The surface this nanobody covers on its target, a phage antirepressor protein (possibly just one domain of it), spans strands, helices and loops, mixing hydrophobic side chains with charged ones. All structures and binding outcomes here come from computation rather than measurement.

Target: METKIALFKGRRIRKALHNKEWWFVIADIVEVLTDSVQVGGYIKDMRRRDPELNKGWGQIATPLSIQTEGGVQQLNCANTERITI

Starting binder: DVQLVESGGGLVQPGGSLRLSCAYSGSSFIIFAMDWYRQAPGKERELVAGILGLGRGYADSTNYADSVKGRFTISRDSAKNTVYLQMNSLKPEDTAVYYCNAGALRGKTVYDYWGQGTQVTVSS

The predicted pose of the binder on its target:
Amino acid sequence: METKIALFKGRRIRKALHNKEWWFVIADIVEVLTDSVQVGGYIKDMRRRDPELNKGWGQIATPLSIQTEGGVQQLNCANTERITI
Amino acid sequence: DVQLVESGGGLVQPGGSLRLSCAYSGSSFIIFAMDWYRQAPGKERELVAGILGLGRGYADSTNYADSVKGRFTISRDSAKNTVYLQMNSLKPEDTAVYYCNAGALRGKTVYDYWGQGTQVTVSS
């Protein structure tokens, strides 16, 4: 497993290659788009307000091993199939 | 490449409404987010509203600047490849050029694309 960085709006989005696809850390995307310092709380509130999102969360987010400053951690990631408008 | 075309701007009196459209097109990219920004003369460009697509076919996550909450609504129509900004109860301070910005994915890389902007003027 290799953790890499994509730049989005000059901000870092962590990503990993998994099963021959790129998967992106959801919290990093949300942080860039919302400028939130409490991303975990933001995502929890988002899921609470949207029952269909909450019901489908397991089909959107897949925990993957991602390098962090505190070592390798399991972080929720999405590939391109799971994040689109 | 992704192309973004804004429309729907114009002159409106205070208290009026406008609906902005951002039509997007392009091949080989996945659009995962669309934002509206605005820039008034002499000011920095600021985020107005955003939409993040989580799980195609589920629901979109939306967010708003405090100054527009309750007055503006972002929405999408994927069949028309268009994102909308409904602007109600317009105030002179909403006067700005409004830009759409797309977050796009292609393979390992994340891109952002900007439209050319559409002018909104709120004046008596």

Numbering is sequential along each chain, not an antibody scheme. Each step mutates the binder and compares it with the reference, the best design so far.

Q: Imagine a binder that differs from the reference only by I30W in CDR1. How would its affinity compare?

A: Predicted affinity is far lower. The isoleucine rests against target T80 and T84, whereas the mutant has no reliable pose. A broad, rigid ring may not fit there.

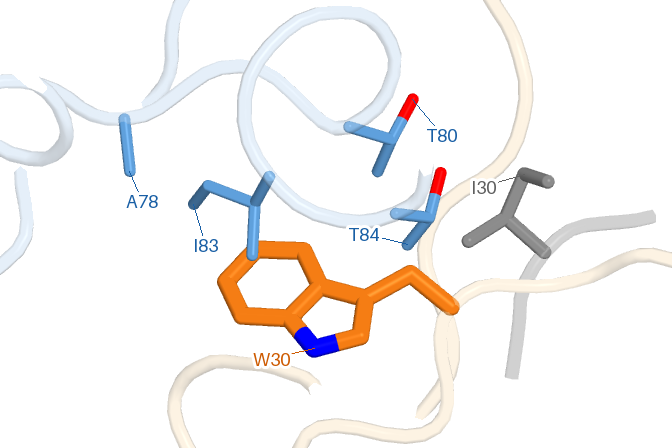
Binder I30W near target T80 and T84, with the old side chain gray, the new one orange and target residues blue. Dashes in these pictures mark polar contacts in a single prediction; the text goes by what most predictions agree on, which may be fewer bonds.

Q: How would N101K in CDR3 change engagement with the target?

A: It greatly weakens predicted engagement. The asparagine hydrogen-bonds to target K9, and with lysine the binder cannot be placed confidently. A longer, positive side chain probably crowds or repels K9.

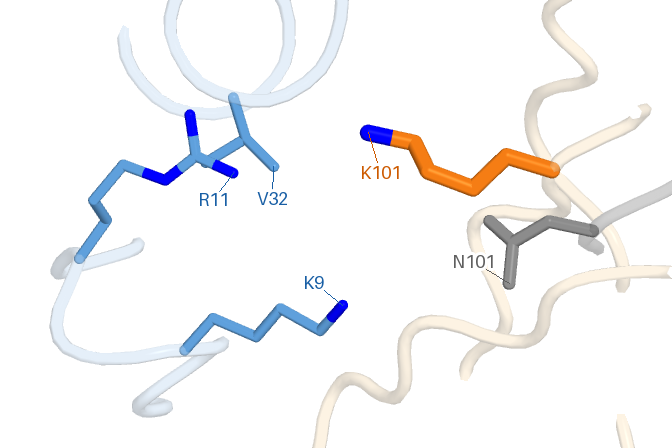
Binder N101K near target K9, R11 and V32.

Q: How does G107R in CDR3 rate as a modification?

A: Harmful to modelled binding, most likely. The glycine only grazes target W22 and F24, and the mutant's pose is uncertain, so the contacts leave the loss unexplained.

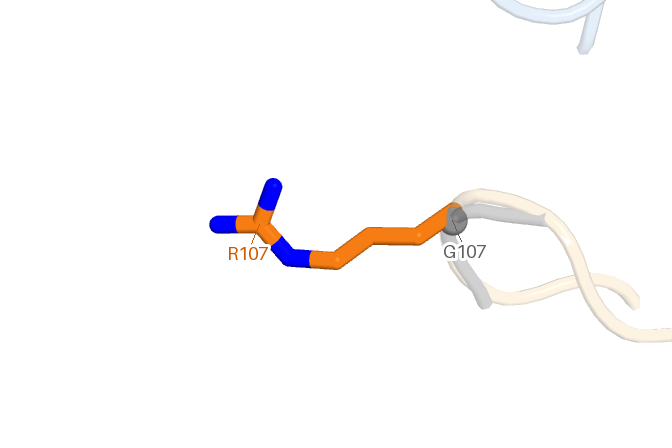
Binder G107R, with no target residue close enough to draw.

Q: Do G53T in CDR2 and N101W in CDR3 together make a better binder?

A: No, a much worse one in the prediction. Binder G53 makes a backbone hydrogen bond with target T84, and binder N101 bonds to target K9. No dependable pose emerges for the mutant, and either enlargement could be responsible.

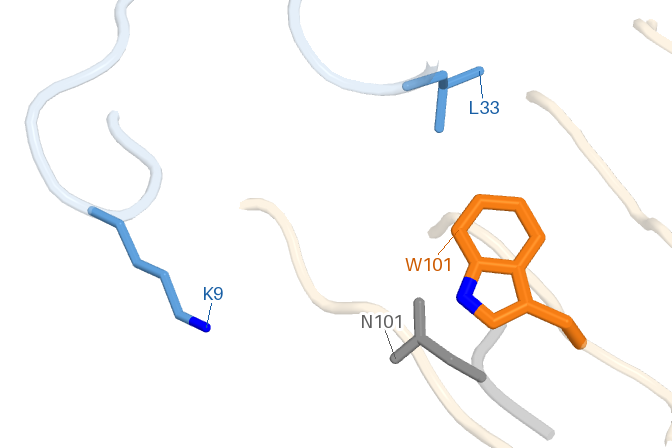
Binder N101W near target K9 and L33.

Q: Should K108D in CDR3 go into affinity maturation?

A: Yes; it seems to boost predicted binding. Both residues touch target W22 and hydrogen-bond through their backbone to target K15, but aspartate also packs against K15 and forms a salt bridge with it. Replacing a like charge with an opposite one plausibly explains the gain. Binder D112 also gains a salt bridge to target K9. This mutant becomes the reference.

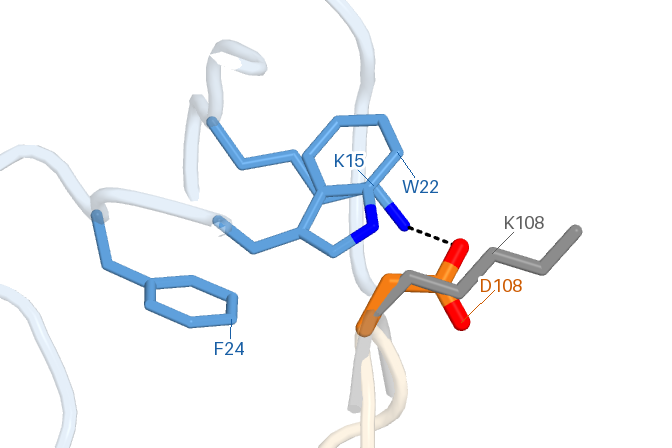
Binder K108D near target K15, W22 and F24.

Q: Imagine adding I30R in CDR1 and Y111P in CDR3. How would affinity compare?

A: Predicted affinity is far higher. Arginine keeps the contact with target T80 but drops T84, while proline gives up the tyrosine's faint touch on target F8. Target K9 trades its salt bridge with binder D112 for one with D35 and gains a hydrogen bond from binder Y37. Proline may stiffen the loop helpfully, but neither mutation can be credited alone. Both join the reference.

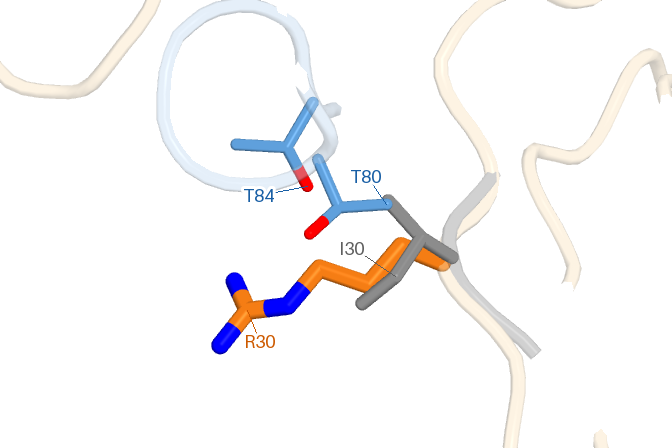
Binder I30R near target T80 and T84.

Q: How would L105F in CDR3 change engagement?

A: It strengthens predicted engagement. Leucine contacts target F24, T80 and I83; phenylalanine keeps these and reaches target I29. The ring probably fills this largely hydrophobic patch better, outweighing lost contacts at binder L54 and S78 and a new closeness between binder R56 and the like-charged target R82. The reference now carries F105.

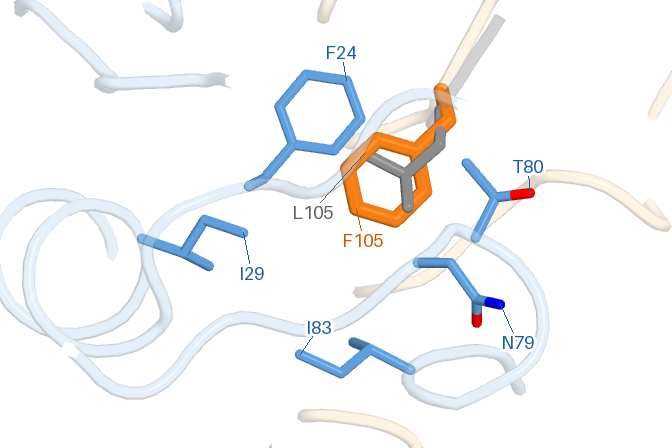
Binder L105F near target F24, I29, T80 and I83.

Q: How does L54P in CDR2 rate?

A: Very harmful to modelled binding, most likely. Leucine lies against target L53 and I60, but proline reaches only L53. Neighbouring binder G55 switches its backbone bond from target R82 to T84, suggesting that proline distorts the loop.

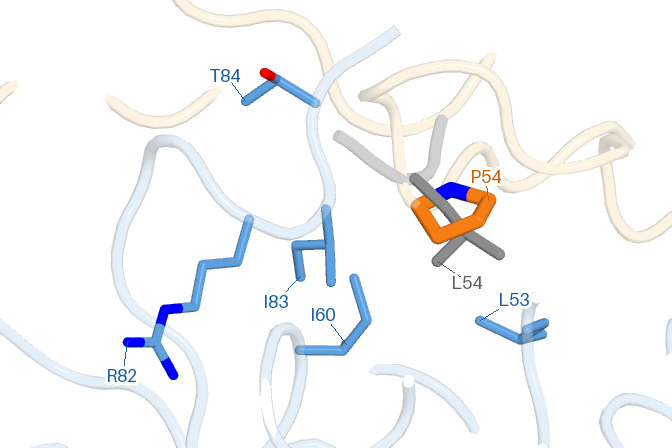
Binder L54P near target L53, I60 and R82.

Q: Does G53S in CDR2 make a better binder?

A: No, it is predicted to be much worse. Glycine pairs backbone to backbone with target T84. Serine bonds to that backbone instead and touches target I85, while binder I31 loses its own bond to T84. As with the earlier threonine, there may be too little room for a side chain.

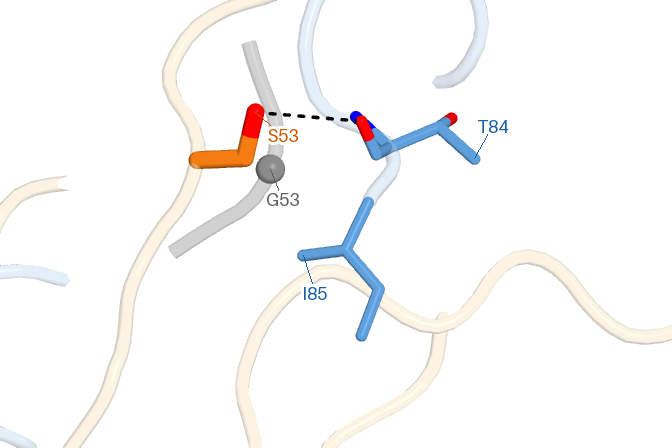
Binder G53S near target T84 and I85.

Q: Should A33F in CDR1 go into affinity maturation?

A: No; it seems to undermine predicted binding severely. Alanine touches target L33, and phenylalanine adds target F8 and K9. However, binder D35 loses its salt bridge to K9, which passes to D112, and binder F32 leaves target I29. The ring probably displaces its neighbours.

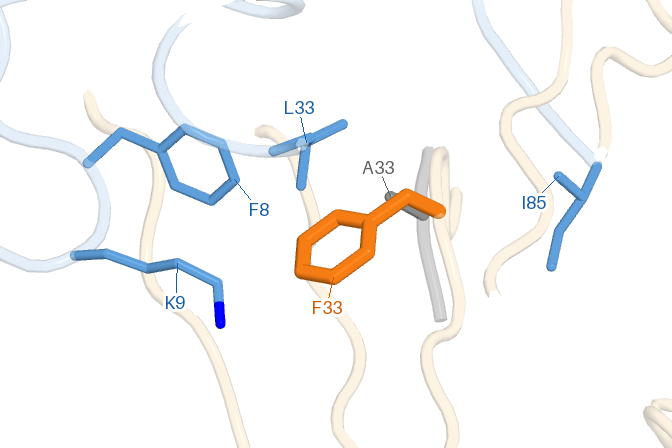
Binder A33F near target F8, K9 and L33.

Q: Imagine the reference with only A59T in CDR2. How would affinity compare?

A: Predicted affinity is roughly unchanged. Either residue just brushes target D50, suggesting a peripheral position. Binder S61 gains a hydrogen bond to target Y42 without evident benefit, and the reference stands.

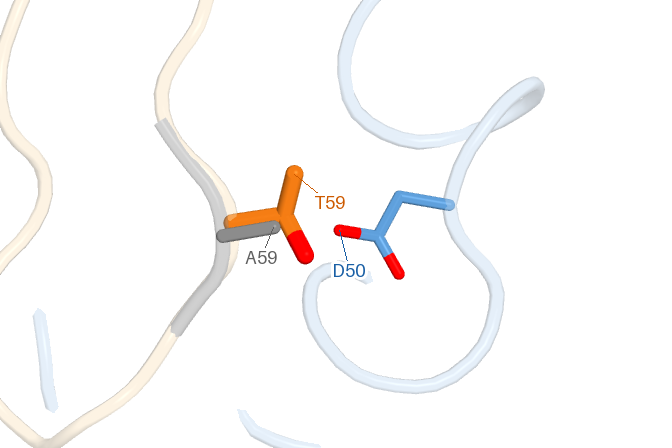
Binder A59T near target D50.

Q: How would F32Y in CDR1 plus D112Y in CDR3 change engagement?

A: They sharply weaken predicted engagement. Binder residue 32 keeps target I29 and I83 but exchanges F8 for L33. Residue 112 still touches target F8 and K9, while binder D35 loses its salt bridge. A hydroxyl in a hydrophobic patch could be costly, as could removing a negative charge beside K9; this step cannot separate them.

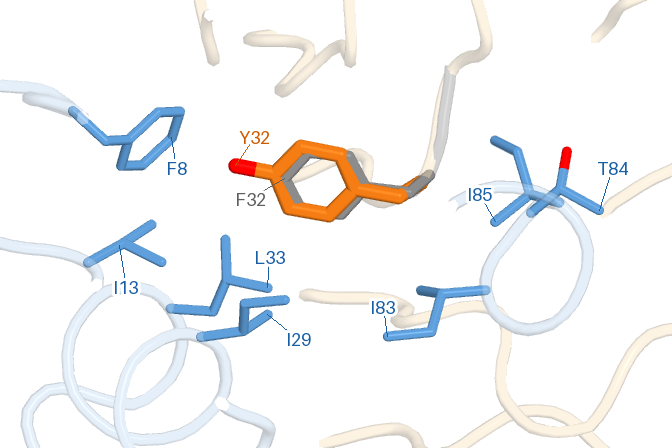
Binder F32Y near target F8, I29, L33 and I83.

Q: How do A33H in CDR1 and V110I in CDR3 rate together?

A: Harmful to modelled binding, most likely. Histidine keeps alanine's contact with target L33, and isoleucine adds target A6 and I13 to valine's F8 and F24. Yet binder D35 and Y37 both lose their bonds to target K9, though D112 gains one. This echoes A33F and hints at crowding, without isolating either mutation.

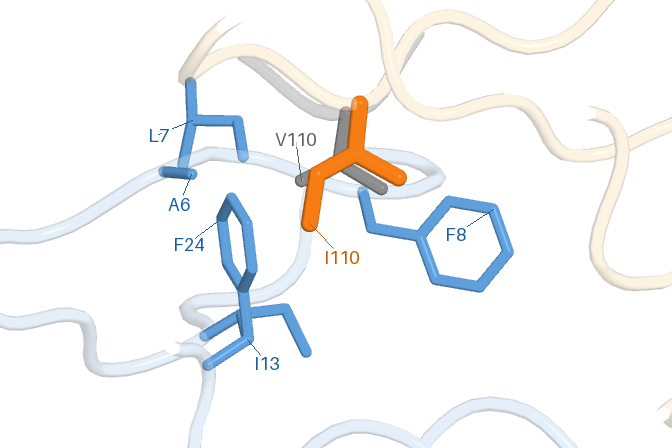
Binder V110I near target A6, F8, I13 and F24.

Q: Does F29M in CDR1 make a better binder?

A: No, it is predicted to be about the same. Neither side chain makes lasting contact with the target, which probably explains the tolerance. The reference keeps phenylalanine.

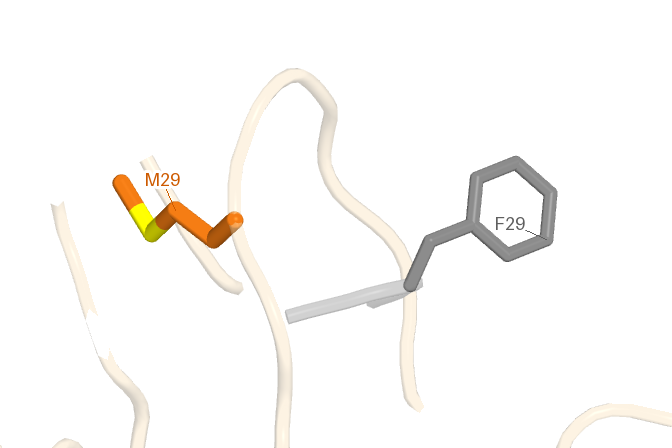
Binder F29M, with the old binder overlaid on the new pose and no target residue close enough to draw.

Q: Should L52K in CDR2 and G103Y in CDR3 go into affinity maturation?

A: No; they seem to undermine predicted binding badly. Lysine keeps leucine's contact with target L33 but brings charge to a hydrophobic spot. Tyrosine presses on target F8 and K9, where glycine only skims F8. Binder Y37 and G53 lose their hydrogen bonds to target K9 and T84, respectively. Either mutation might be the cause.

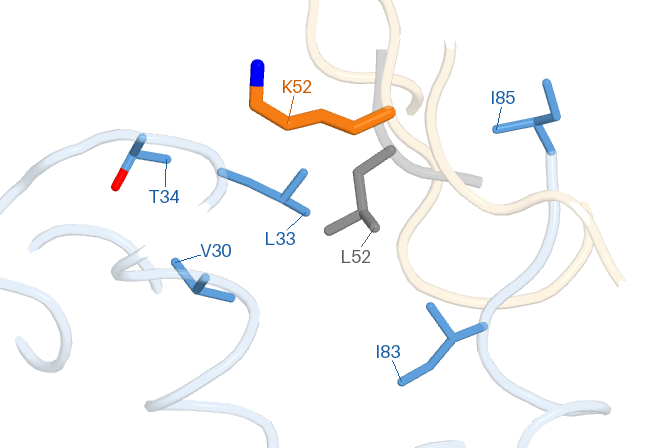
Binder L52K near target V30, L33 and I83.

Q: Imagine adding R56K in CDR2 and F105I in CDR3. How would affinity compare?

A: Predicted affinity is lower. Unlike arginine, lysine avoids target R82, and it hardly meets target T84. Isoleucine keeps target F24, T80 and I83 but, like the original leucine, misses I29. That gap may matter, although binder Y58 also loses contacts and neither mutation is isolated.

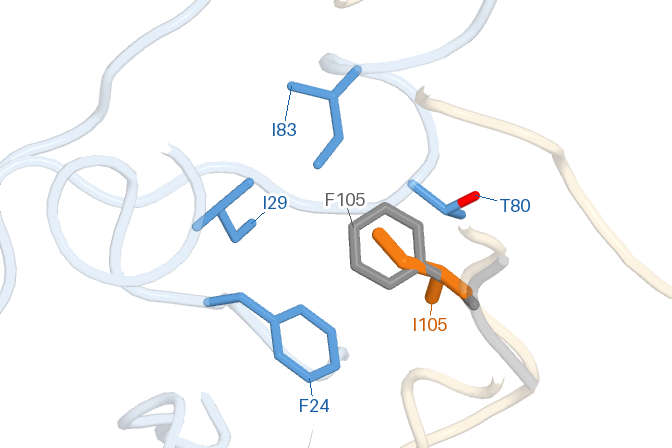
Binder F105I near target F24, I29, T80 and I83.

The best design overall carries I30R, L105F, K108D and Y111P. It has a confidently modelled interface and is predicted to bind far better than the start.

Final binder: DVQLVESGGGLVQPGGSLRLSCAYSGSSFRIFAMDWYRQAPGKERELVAGILGLGRGYADSTNYADSVKGRFTISRDSAKNTVYLQMNSLKPEDTAVYYCNAGAFRGDTVPDYWGQGTQVTVSS

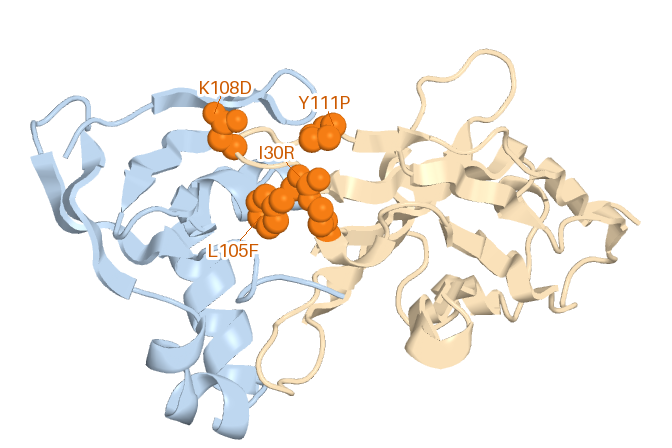
The final complex, with the target pale blue, the binder pale orange and side chains that differ from the start as orange spheres.

For this target, the predictions favor hydrophobic side chains that fit closely: binder F105 against target F24, I29, T80 and I83, binder F32 and V110 around target F8, and binder L54 and Y58 against target L53 and I60. They favor acidic or polar partners for the target's lysines, with binder D108 at K15 and binder D35, Y37 and N101 at K9. They also favor preserving the backbone bonds from binder I31, G53 and G55 to target R82, T84 and I85.

On the binder, they argue against tryptophan at 30, large residues at 33, a side chain at 53, proline at 54, lysine at 101 and arginine at 107. Extra contacts bring no predicted benefit when they come at the expense of these backbone bonds or the partners of target K9.